The target is a BolA family transcriptional regulator from Moraxella.

Target sequence: MNSDDLIALLRPHFVDAHIEAVNQGNKFELLIVDNAFEGKRLVARQQMIFALVNEHIQSGAMHALTIHALTPAEYDARKSN

Starting antibody Fv, with heavy (HC) and light (LC) chains each numbered sequentially: VH: EVKLHQSGAELVNPGASVKISCKAPGYFLRISDTEWVKQRPGHGLEWIGEINEFLDYINYNEKFKDKATFTADTSSNTAYMQLSSLTSDDSAVYYCAKDGLQYWGQGTTVTVSS VL: DIELTQSPSSMYASLGERVTITCKASQDIKNFLNWFQQKPGKSPKTLIYHANILKDGVPSRFSGSGSGQDYSLIISSLEFEDMGIYYCLQNEELPLTFGGGTKLELK

A model of the two together, with the target as the first chain:
Amino acid sequence: MNSDDLIALLRPHFVDAHIEAVNQGNKFELLIVDNAFEGKRLVARQQMIFALVNEHIQSGAMHALTIHALTPAEYDARKSN
Amino acid sequence: EVKLHQSGAELVNPGASVKISCKAPGYFLRISDTEWVKQRPGHGLEWIGEINEFLDYINYNEKFKDKATFTADTSSNTAYMQLSSLTSDDSAVYYCAKDGLQYWGQGTTVTVSS
Amino acid sequence: DIELTQSPSSMYASLGERVTITCKASQDIKNFLNWFQQKPGKSPKTLIYHANILKDGVPSRFSGSGSGQDYSLIISSLEFEDMGIYYCLQNEELPLTFGGGTKLELK
């Protein structure tokens, strides 16, 4: 499993999201930007992603996953220094 | 290993306040929750609450809502916890932690004199 | 609040022994469970997150298992440096809650 596979797994659930993923072996880092995260605390956003990928963590295809889940407004604020 | 840096030990009088700082290095830790945890000798660990200034929320454990106040300064990558109206029950080691409690500070010992 | 019950509260074990520590949650926490080690005078150190994911830099003799309400931390072959207190934490819902701890001592 690679970063493109992770993006493909997430895309049906986040149709218009901005998604970036990188991996080093089976360790993944994900940036996902979508309005679905509005009003949710960070861990709740992470729970939405873990629900979709848990079987790949269980199988060992994904050993670690760091998740950065933001709204577009939050993402724009982060980019503004 | 990434380490959070907390302010130094405090010896204070009953009724006083203290403010503990927690500085995080690195970009991704800056946008993660800052969790605050209390440990008294023989009492294990208690979650005080969390702050995320970037995402603009604070959640207090109900047990501590009248004791602790969280602030943060994202420009300096520093979170703060103020403890007010100190009593001997507030004597403890206080930890900050980030990214779902995956990274911990070294702890700040607060001693409230008798 | 979600209660976490750790067992045992303390134990003695010999070098090379397999050690199992359990954590039972009062409700399904969907694998949102962390394990920490704390040595005397030190801050907690994260070993495992999301029930079974080993944090980088943690020795492979540590593993986590379980689901739903029942979780375990396993040390496959105890080493001297593994002495300390082990805690579980749930981060499925607020308030975050810790288990009572398991003190692990050399026999």
């Amino acid at each position: 499993m690679n970063s493109d596979d992770l993006i493909a797994l997430l895309r049906p659930h986040f149709v218009d999201a901005h998604i970036e993923a990188v991996n080093q072996g089976n360790k993944f880092e994900l940036l996902i930007v979508d309005n679905a995260f509005e009003g949710k605390r960070l861990v709740a956003r992470q729970q939405m992603i873990f629900a979709l990928v848990n079987e790949h963590i269980q199988s060992g295809a994904m050993h670690a996953l760091t998740i950065h889940a933001l709204t577009p407004a939050e993402y724009d604020a982060r980019k503004s220094n | 290993e990434v380490k959070l840096h907390q302010s130094g030990a405090e010896l204070v009088n009953p009724g006083a306040s203290v403010k503990i700082s927690c500085k995080a290095p690195g970009y991704f830790l800056r946008i993660s929750d800052t969790e605050w945890v209390k440990q008294r000798p023989g009492h294990g660990l208690e979650w005080i609450g969390e702050i995320n200034e970037f995402l603009d929320y604070i959640n207090y454990n109900e047990k501590f809502k009248d004791k602790a106040t969280f602030t943060a300064d994202t420009s300096s990558n520093t979170a703060y916890m103020q403890l007010s109206s100190l009593t001997s029950d507030d004597s403890a080691v206080y930890y900050c932690a980030k990214d779902g409690l995956q990274y911990w500070g070294q702890g700040t010992t607060v001693t409230v004199s008798s | 609040d979600i209660e976490l019950t750790q067992s045992p509260s303390s134990m003695y074990a010999s070098l090379g022994e397999r050690v199992t520590i359990t954590c039972k949650a009062s409700q399904d926490i969907k694998n949102f469970l962390n394990w920490f080690q704390q040595k005397p005078g030190k801050s907690p150190k994260t070993l495992i997150y999301h029930a079974n994911i080993l944090k980088d830099g943690v020795p492979s003799r540590f593993s986590g298992s379980g689901s739903g309400q029942d979780y375990s931390l396993i040390i496959s072959s105890l080493e001297f440096e593994d002495m300390g207190i082990y805690y579980c934490l749930q981060n499925e819902e607020l308030p975050l809650t810790f288990g009572g701890g398991t003190k692990l001592e050399l026999k």

All structures and binding effects here, however plausible, are computed rather than measured.

## Design 1: LC 32

LC F32->Y alters a CDR-L1 ring that rests against helical target residues Q47 and F50. Relative to the starting design, our first reference, the substitution plainly weakens the predicted association. The variant cannot be placed reliably, but the added hydroxyl may be hard to accommodate against this helix.

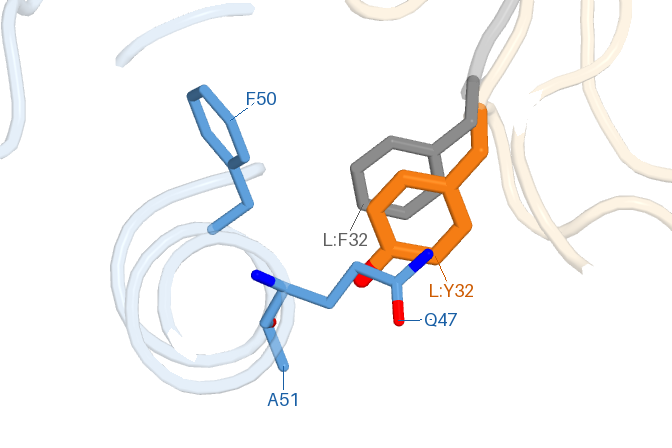
LC F32->Y beside target Q47, F50 and A51, with the old side chain gray, the new one orange and the target's residues blue. Only one of the repeated predictions is pictured each time, with dashes for its possible hydrogen bonds; only those that persist from model to model count as bonds in the text.

## Design 2: HC 57 and LC 53

HC Y57->K is paired with LC I53->L. In CDR-H2, Y57 lies against target R41 and hydrogen-bonds to the L42 backbone; in CDR-L2, I53 contacts target I57 and A64. The predicted outcome against the reference is a large loss. No dependable pose emerges. Lysine might repel target R41, but its effect cannot be separated from leucine's.

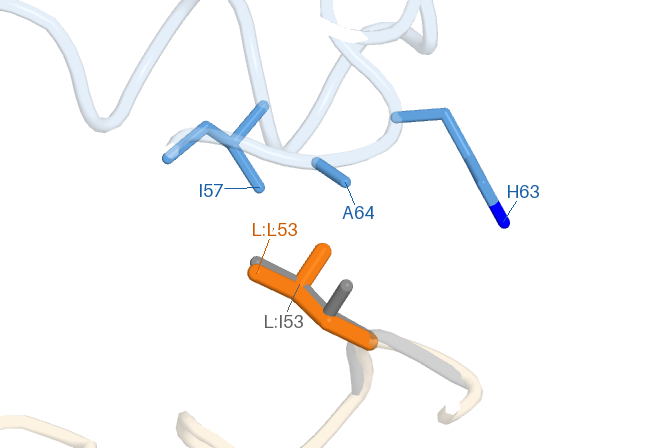
LC I53->L, overlaid on the earlier pose, near target I57, H63 and A64.

## Design 3: HC 31 and LC 32

HC I31->T changes a CDR-H1 residue that grazes target L42, H68 and R78, while LC F32->L replaces the ring against target Q47 and F50. Compared with the reference, modelled binding is judged plainly better, and both substitutions are kept.

HC T31 only brushes target L42, and LC L32 retains the Q47 contact. Target Q47 trades its hydrogen bond to the LC E92 backbone for bonds to LC H50 and the LC K30 backbone. LC H50 releases target N54, and LC N91 bonds to target R41. A smaller side chain may let the light chain resettle, though neither substitution is tested alone.

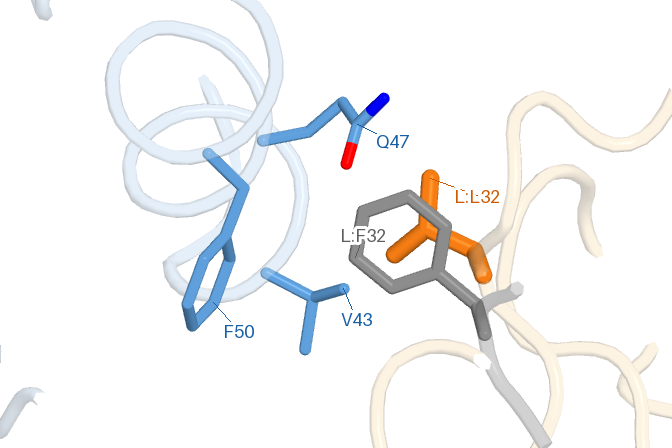
LC F32->L beside target V43, Q47 and F50.

## Design 4: HC 50 and HC 55

HC E50->Q and HC L55->V both lie in CDR-H2. E50 forms a salt bridge with target R41, and L55 nestles against target L42, R45 and E74. The prediction is a large regression from the reference, with an uncertain pose. Either the lost charge or valine's shorter reach could be responsible.

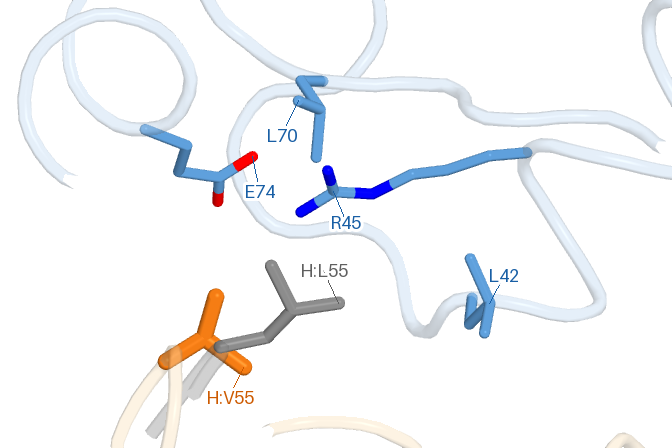
HC L55->V, overlaid on the earlier pose, near target L42, R45, L70 and E74.

## Design 5: HC 33 and LC 31

HC D33->N accompanies LC N31->G. Both old residues make only glancing contacts, D33 in CDR-H1 with target R41, L42 and V43, and N31 in CDR-L1 with target N54 and Q58. Relative to the reference, the pair greatly weakens the computed association. The binding position is unresolved, and such faint contacts do not explain the loss.

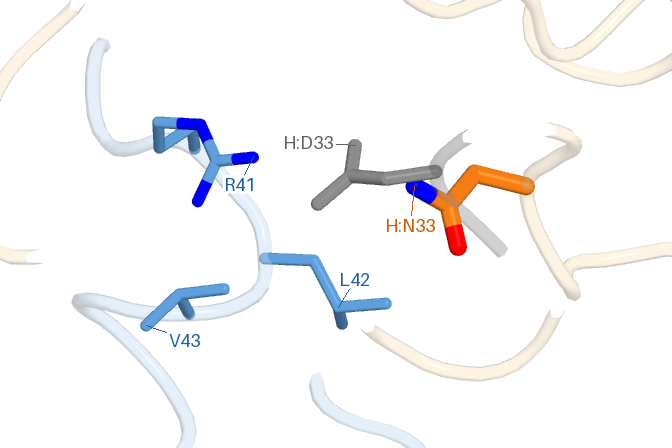
HC D33->N near target R41, L42 and V43.

## Design 6: HC 33 and HC 57

HC D33->N now comes with HC Y57->T. D33 skims target R41, L42 and V43, while Y57 contacts R41 and bonds to the L42 backbone. Against the reference, the expected outcome is a large loss, without a trustworthy pose. This background may depend on the tyrosine or the negative charge to hold the region around target R41.

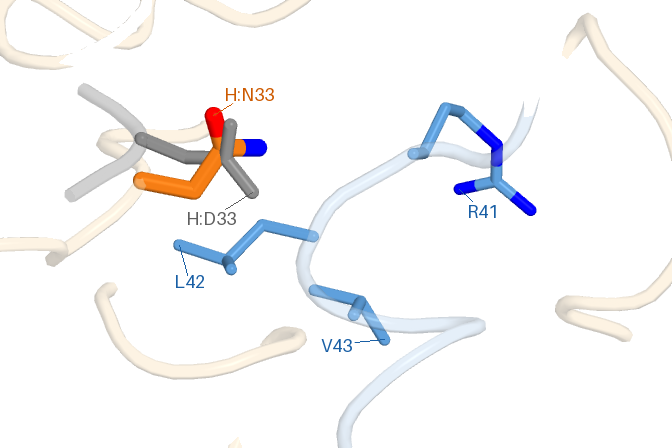
HC D33->N alongside target R41, L42 and V43.

## Design 7: HC 55

HC L55->I rearranges the side chain lying against target L42, R45 and E74. Predicted binding is judged far worse than that of the reference, and no pose is convincing. Because the two residues are isomers, shape probably matters: isoleucine, like valine, branches next to the backbone and may fit poorly here.

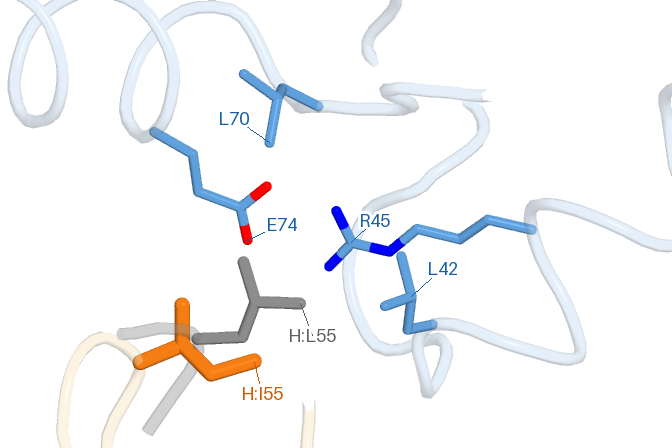
HC L55->I, overlaid on the earlier pose, near target L42, R45, L70 and E74.

## Design 8: HC 100

HC G100->N adds a side chain in CDR-H3, where glycine has no consistent contact with the target. The prediction is a plain improvement, and this design becomes the reference. N100 sits against target V43, probably filling space that glycine leaves empty.

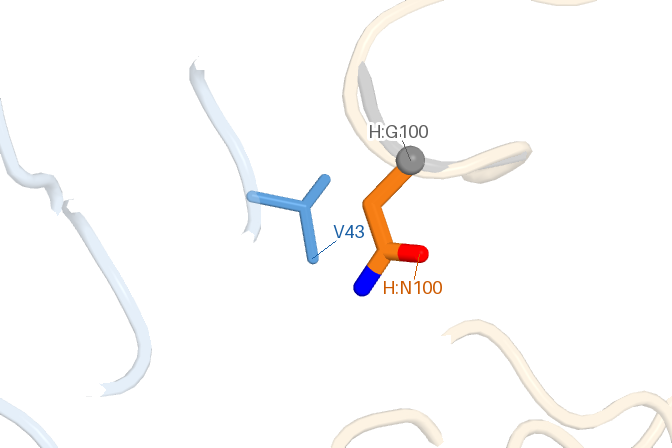
HC G100->N beside target V43.

## Design 9: HC 33 and HC 57

HC D33->N and HC Y57->T are applied with HC N100 present. The former replaces a marginal neighbor of target R41, L42 and V43, and the latter removes the ring that engages R41 and the L42 backbone. Relative to the reference, the pair plainly strengthens the modelled association, and both are carried forward.

HC N33 grazes target L42, and HC T57 makes no steady contact. HC T31 now meets and hydrogen-bonds to H68 on a target strand, and the HC F54 backbone bonds to target R78. The salt bridge from HC E50 to target R41 disappears, as do the HC L55 contact with target R45 and the LC H50 bond to target Q47. Only HC N100 distinguishes this design from design 6, so its contact with target V43 may support the shifted arrangement.

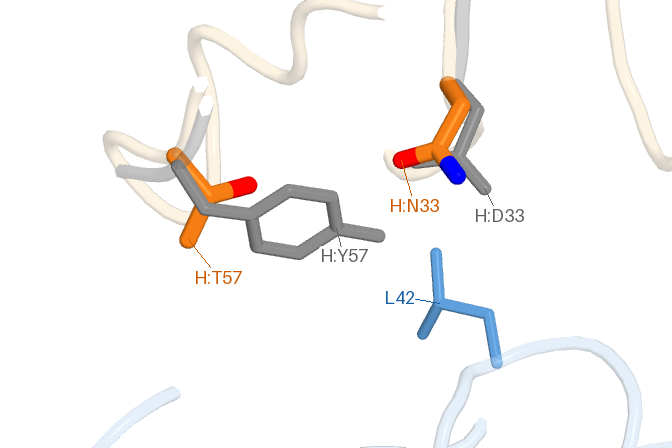
HC Y57->T and HC D33->N near target L42, with the old binder overlaid on the new pose.

## Design 10: HC 33 and LC 32

HC N33->D and LC L32->F restore two starting residues. N33 brushes target L42, and L32 contacts target V43 and Q47. The computed outcome against the reference is a large loss.

HC D33 still only brushes target L42, while LC F32 adds target A44 to its contacts and HC F28 meets target H68. However, the HC F54 backbone loses its bond to target R78, and LC H50 no longer rests on target Q46. The ring may displace its neighbors, but the restored charge could also contribute.

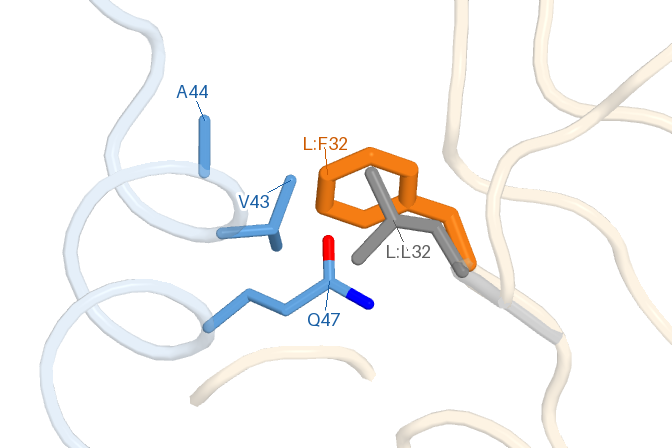
LC L32->F beside target V43, A44 and Q47.

## Design 11: LC 31

LC N31->G removes a side chain that now just skims target Q47. Predicted binding is judged plainly worse than that of the reference. Glycine remains near Q47, while LC N52 gains a hydrogen bond to target N54 and LC I53 meets target I57. These contacts do not explain the decline; glycine may loosen CDR-L1.

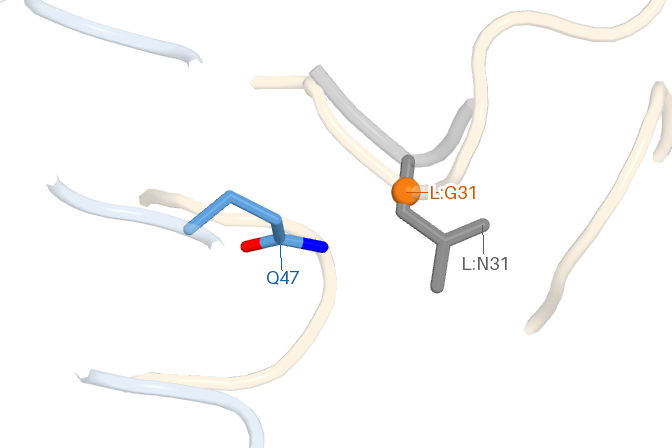
LC N31->G near target Q47.

## Design 12: HC 31

HC T31->D changes the residue that lies against target H68 and hydrogen-bonds to it. The prediction is a plain improvement, making this the reference.

HC D31 keeps both interactions and adds a salt bridge to target R78, the likely source of the gain. LC H50 and N52 bond to target Q47 and N54, respectively, and LC I53 meets target I57. The backbone bonds from HC F54 to target R78 and from LC K30 to target Q47 are lost.

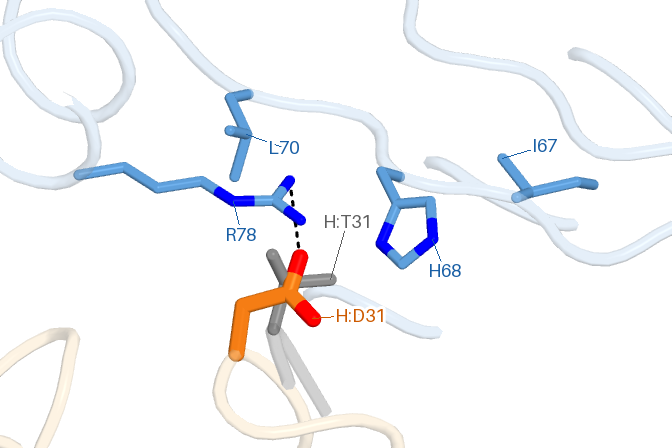
HC T31->D beside target I67, H68, L70 and R78.

## Design 13: HC 33

HC N33->W places a large ring where asparagine lightly touches target L42. Relative to the reference, it greatly weakens the expected association. No reliable pose results, and the likeliest inference is that tryptophan has too little room.

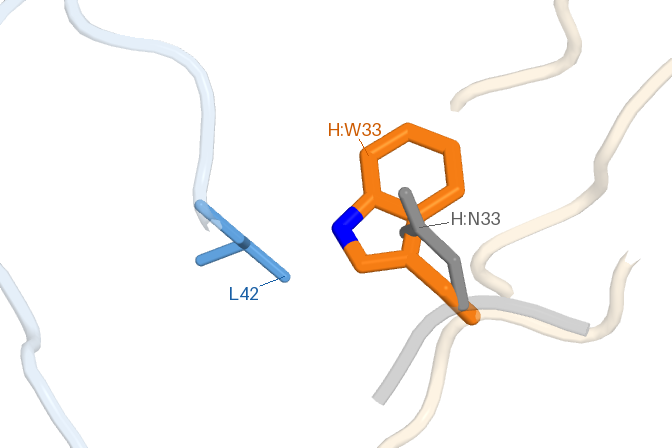
HC N33->W, overlaid on the earlier pose, near target L42.

## Design 14: LC 91

LC N91->V alters a CDR-L3 residue that contacts target V43 and hydrogen-bonds to target R41 through both backbone and side chain. Against the reference, the predicted outcome is a large loss.

Valine keeps the backbone bond and the V43 contact but cannot supply the side-chain bond. HC D99 and LC H50 also lose their hydrogen bonds to target Q46, and LC H50 leaves target V43. The asparagine amide therefore seems to steady a wider network.

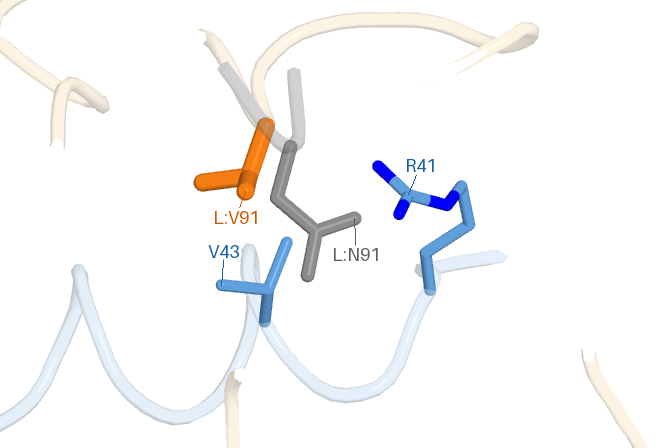
LC N91->V beside target R41 and V43.

## Design 15: HC 50 and LC 91

HC E50->Y is combined with LC N91->H. E50 now only grazes target R41, whereas N91 bonds to R41 and contacts target V43. Modelled binding is judged far worse than that of the reference, and the pose is uncertain. Either ring could crowd target R41, and histidine may not reproduce the amide's bond.

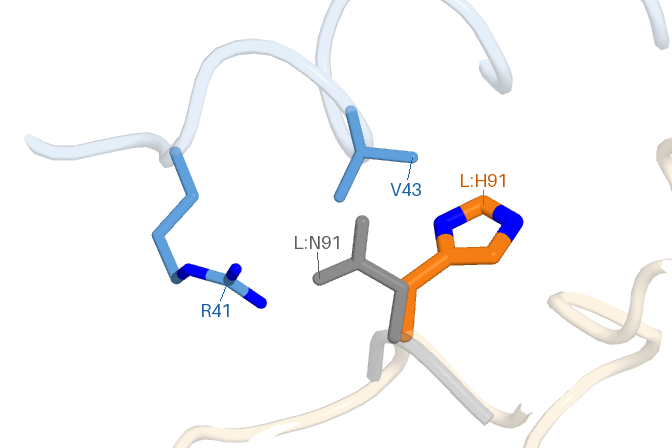
LC N91->H, overlaid on the earlier pose, near target R41 and V43.

## What the predictions favor

Design 12 is the best overall, with a confidently modelled interface and far better predicted binding than the start. It carries HC I31->D, D33->N, Y57->T and G100->N, together with LC F32->L.

Final sequence: VH: EVKLHQSGAELVNPGASVKISCKAPGYFLRDSNTEWVKQRPGHGLEWIGEINEFLDTINYNEKFKDKATFTADTSSNTAYMQLSSLTSDDSAVYYCAKDNLQYWGQGTTVTVSS VL: DIELTQSPSSMYASLGERVTITCKASQDIKNLLNWFQQKPGKSPKTLIYHANILKDGVPSRFSGSGSGQDYSLIISSLEFEDMGIYYCLQNEELPLTFGGGTKLELK

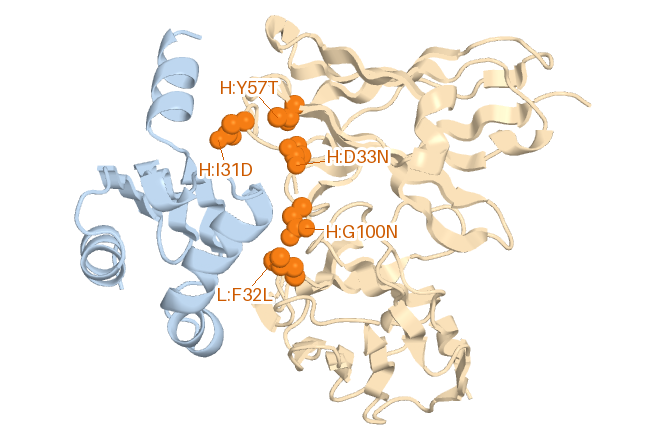
The whole final complex, with the target pale blue, the binder pale orange and side chains that differ from the start as orange spheres.

On the heavy chain, the predictions favor an acid at 31 to engage target H68 and R78, leucine at 55 against target L42 and E74, and a modest side chain such as asparagine at 100 against target V43. HC F54 rests on target R78, and HC D99 bonds to target Q46. HC N33 and T57 are favored as a pair, and only with HC N100 present.

On the light chain, they favor asparagine at 91 for bonding to target R41 and, less certainly, leucine at 32 against target V43 and Q47. LC Y49, H50, N52 and I53 cover the target helix surface from V43 to Q58 with hydrophobic contacts and hydrogen bonds, while LC D56 pairs with target K27. Apart from one paired substitution at LC 53, this stretch is untested.

The predictions disfavor branching next to the backbone at HC 55, tryptophan at HC 33, glycine at LC 31, tyrosine at LC 32 and loss of the amide at LC 91. Overall, they point to compact side chains around target R41 to V43, with polar groups placed where the target offers a partner.